# Designing a minibinder around an exposed phenylalanine

Let us begin with a phenylalanine. Its aromatic ring sits on a strand of our target, a Rho termination factor N-terminal domain-containing protein from Acinetobacter, near loops carrying a leucine, a tryptophan and several charged side chains.

The target sequence, possibly just one domain of the protein, was: MEYKQVRANQKGFYNDRLIQEGEVFSVPEDQTALWFDDVESKQPESKNPFSSMNKEALIQAAVEQGIQLTGAETKAQIIELLTAE

The starting design, a 93-residue helical minibinder, was: SGMEMALFLLLKTMSKEERAHVMSTVMVLVLDPDAKKDEERILNNLRKILSDEKVEMIRMIVNMAREELKGESKSTMMNRLKAVFKAADKANQ

Nothing here was measured: the structures were predicted, and every effect on binding was a computed judgement of the modelled interface.

That phenylalanine was the target's F13. The binder's helices 2 and 5 met it, while helix 3 ran past the target's Q10, K11, E21 and L34. Each mutant was built on the best design so far, which I will call the baseline, and compared with it. All substitutions were in the binder.

## The ring and the neighboring loops

With M23K and M78K, the prediction was that the mutant should come out ahead of the starting design. On helix 2, M23 had only grazed the target's F13, whereas K23 lay against it. On helix 5, K78 kept the methionine's contact with the ring and added a salt bridge and a backbone hydrogen bond to the target's D16. Lysine plausibly suited this spot because its greasy stem can cover a ring while its tip reaches an acid. The pair became the baseline.

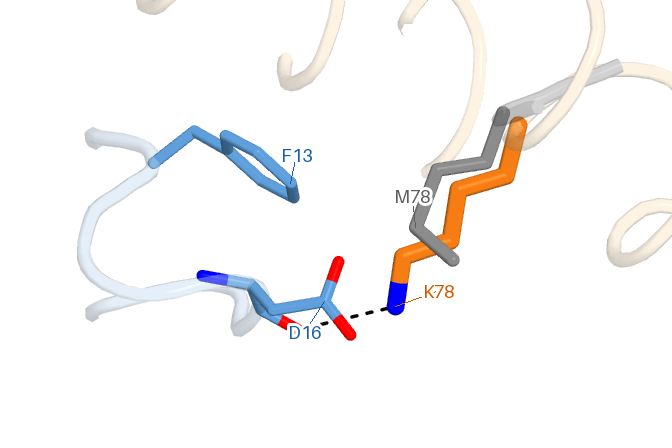
M78K beside the target's F13 and D16, with the old side chain in gray, the new one in orange and target residues in blue. In every panel, a dashed line is a polar contact in that particular model; only those that persist from model to model count as bonds in the text.

H21N with I42M had no clear predicted effect on binding. On helix 2, asparagine did what histidine had done, resting on the target's A33 and L34 and hydrogen bonding to the L34 backbone. On helix 3, methionine took over isoleucine's contact with the target's Q10. Like had apparently replaced like, and the baseline stood.

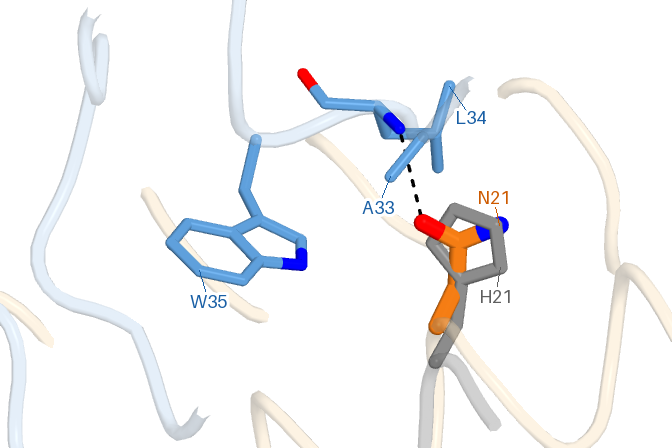
H21N near the target's A33, L34 and W35.

Next came K48Q, M57Q and K90L, and the computed verdict was a loss. Only position 48, on helix 3, touched the target, and glutamine leaned on the target's L34 just as lysine had. The contacts did not explain this result, and the mutant was dropped.

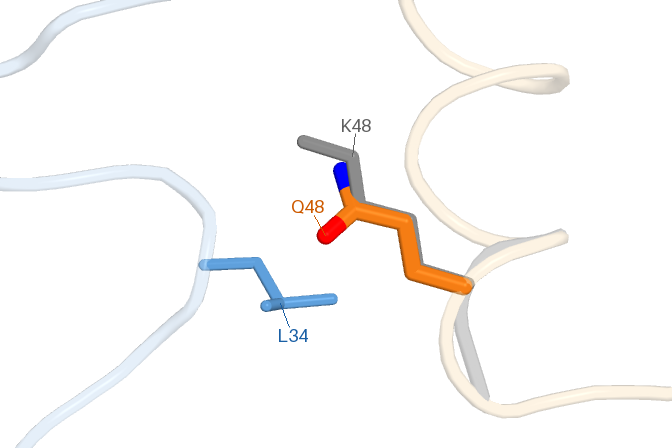
K48Q next to the target's L34.

The D38S and I49F mutant was predicted to bind far worse than the baseline. Serine removed an acid near the target's E21, which ought to ease repulsion, and F49 still met the target's L34. However, the binder's K78 lost its hydrogen bond to the target's D16 backbone. Perhaps the bulkier ring on helix 3 shifted the fit, although neither substitution was tested alone.

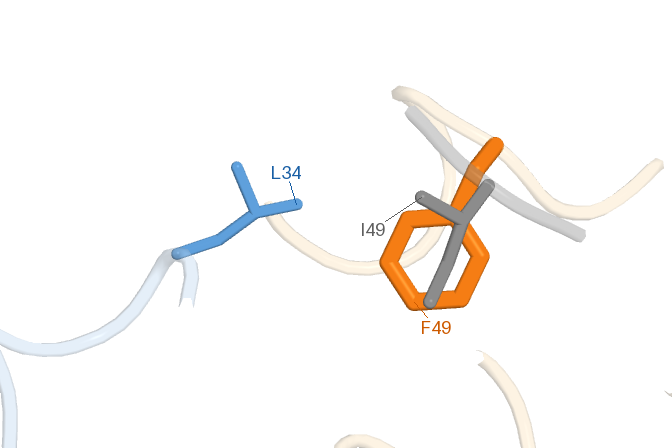
I49F next to the target's L34.

If R41K, I42Q, N45T and I49S were tested together, they would be expected to fall behind the baseline. K41 kept the salt bridge to the target's E21 but lost arginine's hydrogen bond to the N9 backbone. T45 traded a backbone bond with the target's L34 for packing, and little S49 scarcely reached that leucine. New hydrogen bonds from Q42 to the target's Q10 and K11 apparently could not compensate.

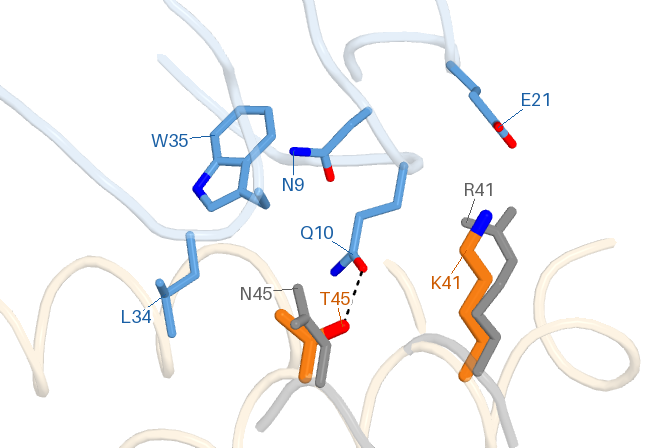
N45T and R41K among the target's N9, Q10, E21, L34 and W35.

E4P, H21N and M77I together were favorable in the prediction. Positions 4 and 77 had no lasting contact with the target, and N21 reproduced the histidine's contacts. Nearby, the binder's S24 gained a hydrogen bond to the target's W35, as it had in the earlier H21N mutant, and V28 settled against the target's F13. Since that earlier mutant had only tied, I would not credit asparagine alone. All three substitutions entered the baseline.

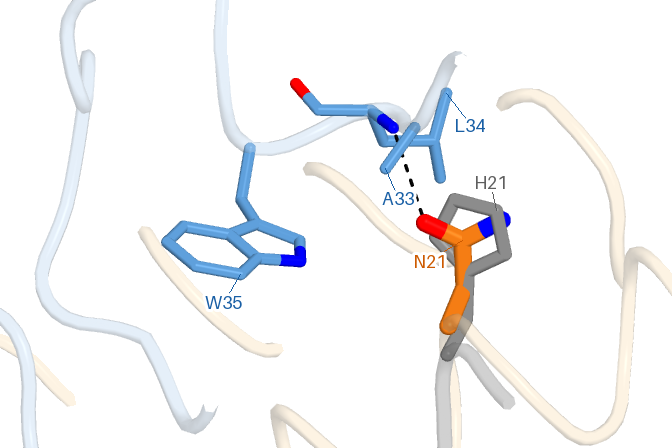
H21N beside the target's A33, L34 and W35.

## The strand face and the glutamine loop

For K23A, S24I, V28E and D38Y, the computed verdict was a heavy loss. The complex could no longer be placed with confidence, so we have only the old contacts to reason from. S24 had hydrogen bonded to the target's F13 backbone and to W35, which an isoleucine side chain cannot do. V28 had covered the target's K11, G12 and F13, a snug place for a charged glutamate. Either could have contributed.

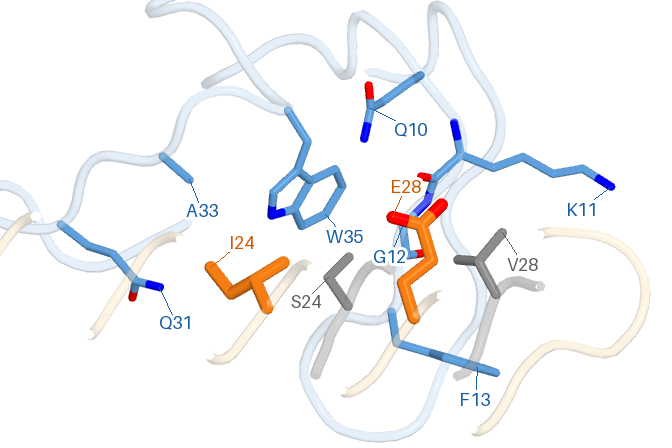
S24I and V28E with the target's K11, G12, F13 and W35 among the surrounding residues.

The mutant carrying T13S, A20Q, I42M and N45T was predicted to bind better than the baseline. The binder's positions 13 and 20 stayed clear of the target, and M42 touched the target's Q10 only lightly. T45 kept the hydrogen bond to Q10 and, in place of a bond to the target's L34 backbone, packed on both residues. Threonine's hydroxyl and methyl seem suited to such mixed neighbors, though N45T had also appeared in a losing mutant. All four were carried forward.

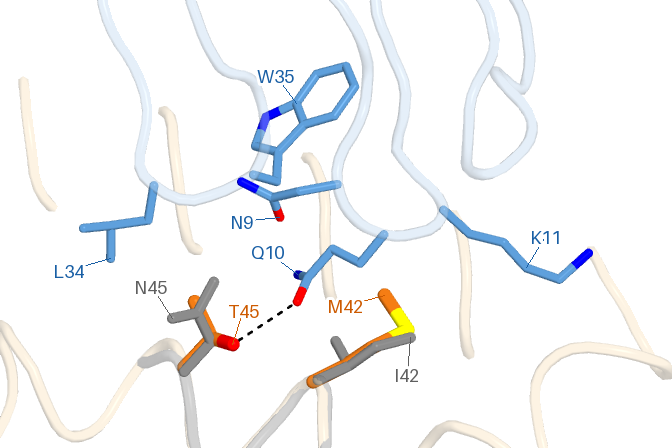
N45T and I42M near the target's Q10, K11, L34 and W35.

With K23E and V28A, the prediction was that the mutant should finish level with the baseline. E23 let go of the target's F13, while alanine still covered the target's K11 and G12. The binder's L31 picked up the target's L18, and D32 bonded to its Q20, perhaps offsetting the loss. The baseline was kept, but K23 looked dispensable.

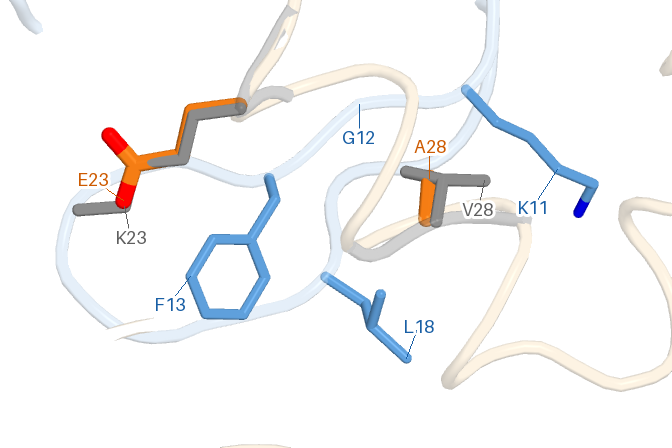
V28A and K23E facing the target's K11, G12, F13 and L18.

## The interface rim and outer helices

S13G, E53D and N79A made no clear difference to predicted binding. These binder positions, on helices 1, 4 and 5, had no persistent contact with the target before or after, and the baseline stayed.

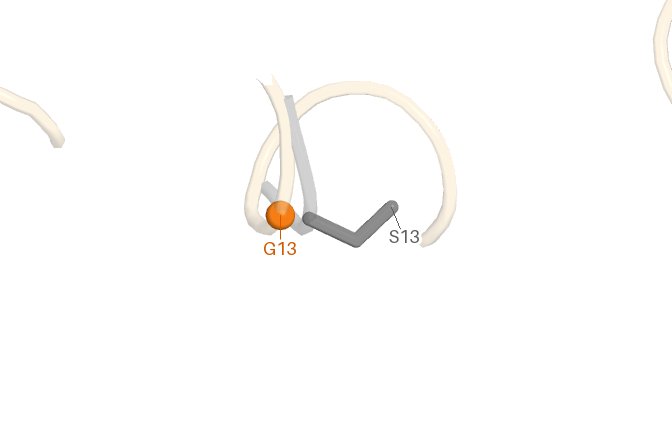
S13G in the binder, with no target residue close enough to draw.

Then came N21H, M27A, D34W and D38E, and the computed verdict was a loss. H21 kept the asparagine's contacts, A27 still touched the target's F13, W34 only brushed its K11, and E38 reached K11 but remained near its acidic E21. The larger change was indirect: the binder's S24 lost hold of the target's W35, and K23 came off F13. I would infer that helix 2 sat differently.

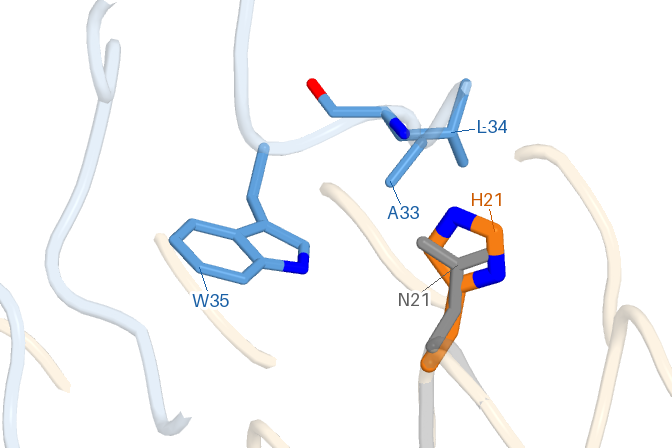
N21H near the target's A33, L34 and W35.

The K23M, T45N, S75E and K78M mutant was predicted to bind about as well as the baseline. Both methionines packed on the target's F13, N45 recovered its bond to the target's L34 backbone, and E75 touched nothing steadily. Notice that three earlier substitutions were undone, and the salt bridge from position 78 to the target's D16 vanished, without a clear net cost. Those particular residues therefore seemed replaceable. The baseline was retained.

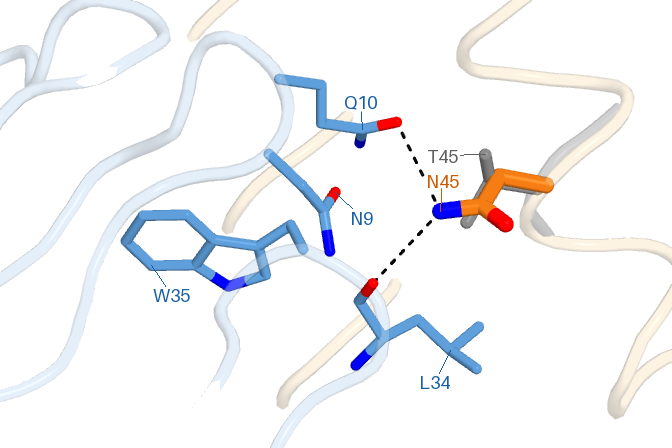
T45N among the target's N9, Q10, L34 and W35.

## Helix 2 and the tryptophan loop

If S24H, M27F and M42Y were tested together, they would be expected to trail the baseline badly. H24 bonded to the target's Q10 but gave up serine's hydrogen bonds to the F13 backbone and W35. F27 still met the target's F13, and Y42 packed on its Q10 and K11. Larger rings thus found contacts, but probably at the expense of the close polar fit that serine allowed.

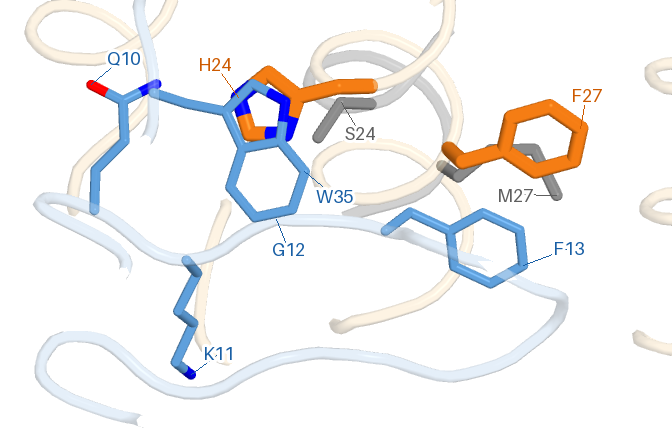
S24H and M27F beside the target's Q10, K11, G12, F13 and W35.

N21Q with A35D was unfavorable in the prediction. Glutamine preserved the contacts with the target's A33 and L34, and the new aspartate on helix 3 hardly touched the target's K11, forming no salt bridge. The contacts offered no clear reason for the decline.

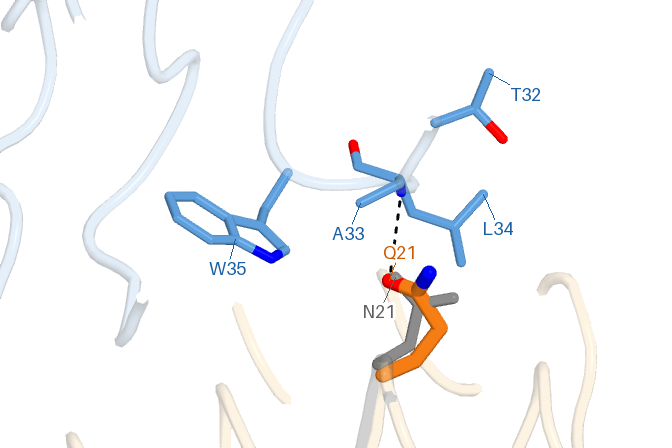
N21Q near the target's T32, A33, L34 and W35.

For N21M, M27L, R41H and K78R, the computed verdict was a large loss. L27 stayed on the target's F13, but M21 packed without bonding to the target's L34 backbone. H41 lost arginine's links to the target's N9 and E21, and R78 barely reached its D16. The binder's S24 also lost its bond to the target's W35. With so many polar anchors gone, no single one could be blamed.

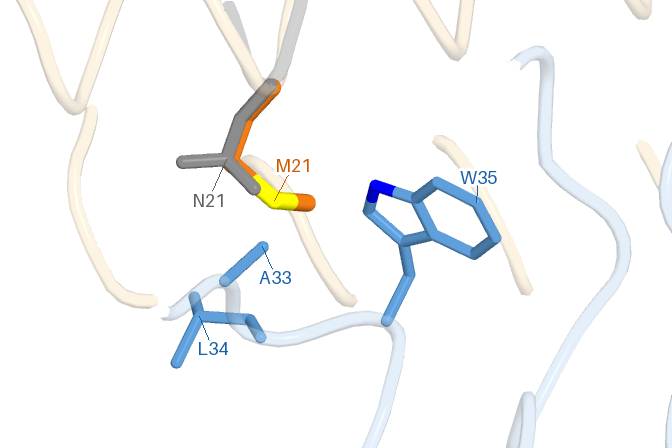
N21M beside the target's A33, L34 and W35.

The N21E and A35M mutant was predicted to bind worse than the baseline. The binder's new glutamate kept the contacts with the target's A33 and L34, and M35 packed on the target's K11. The contacts again left the outcome unexplained, although every side chain longer than asparagine at position 21, histidine aside, had appeared only in losing mutants.

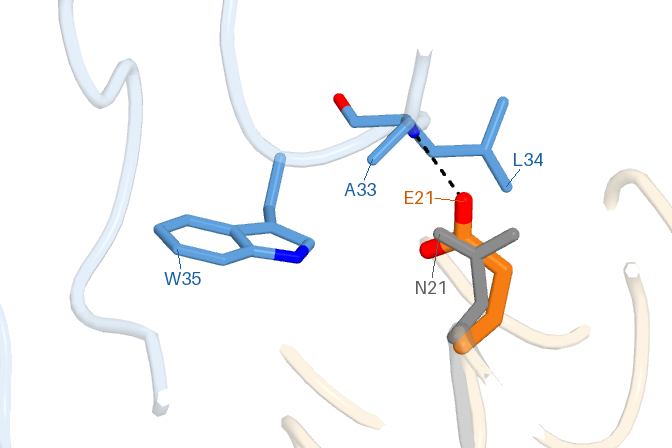
The binder's N21E near the target's A33, L34 and W35.

## The outer helices and the lysine edge

With S13G and M60R, the prediction was that the mutant should tie with the baseline. Neither binder position engaged the target, even with a long arginine on helix 4, so the baseline remained.

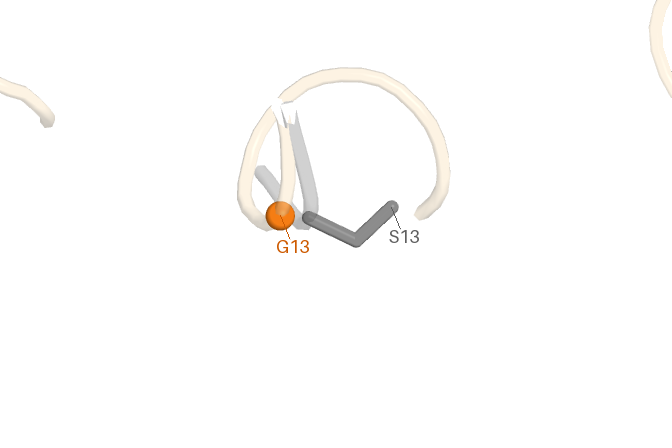
S13G in the binder, with no target residue near enough to show.

V28I, K37E and K78Y together were strongly unfavorable in the prediction. I28 extended its packing to the target's L18, and E37 removed a positive charge near the target's K11, both attractive on paper. Y78 kept the target's F13 and hydrogen bonded to D16, but lost the salt bridge. Since methionine had been tolerated there without that bridge, crowding by tyrosine or isoleucine seemed a likelier cause than lost charge alone.

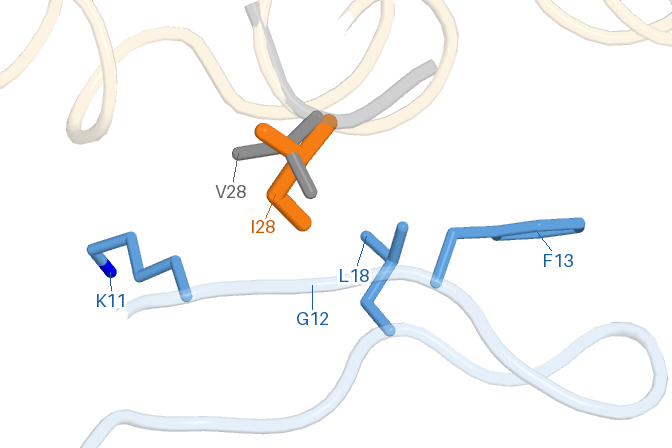
V28I facing the target's K11, G12, F13 and L18.

## The whole interface

The best design overall was the mutant that added T13S, A20Q, I42M and N45T to the previously accepted M23K, M78K, E4P, H21N and M77I. Its interface was modelled with confidence, and it was predicted to bind far better than the start.

Its sequence was: SGMPMALFLLLKSMSKEERQNVKSTVMVLVLDPDAKKDEERMLNTLRKILSDEKVEMIRMIVNMAREELKGESKSTIKNRLKAVFKAADKANQ

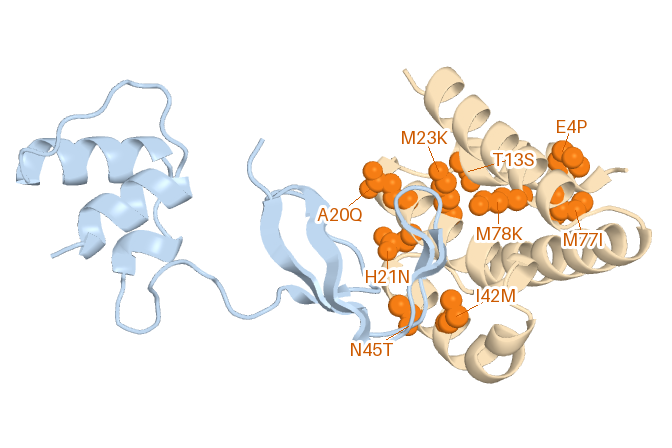
The whole final complex, with the target in pale blue, the binder in pale orange and side chains that differ from the start as orange spheres.

So what did this target want? Remembering that substitutions always came in groups, the predictions favored covering the target's F13 with flexible side chains, such as methionine at binder position 27 and lysine or methionine at 23 and 78. They favored a small serine at 24, bonding to the target's F13 backbone and W35, and a compact valine or alanine at 28, over the target's K11 and G12.

Around the target's L34, they favored asparagine at binder position 21, threonine or asparagine at 45 to bond with the target's Q10, and the original K48 and I49. Arginine at 41 tied down the target's N9 and E21. The binder's D32 paired with the target's K11, and its K78 and K82 with the target's D16.

The predictions argued against mutants that put bulk at binder positions 24, 28 or 49, a ring at 78, a long side chain at 21, or a replacement for R41. Extra contacts and relief of like charges were no guarantee of a predicted gain. What they favored was a close fit that kept its polar anchors.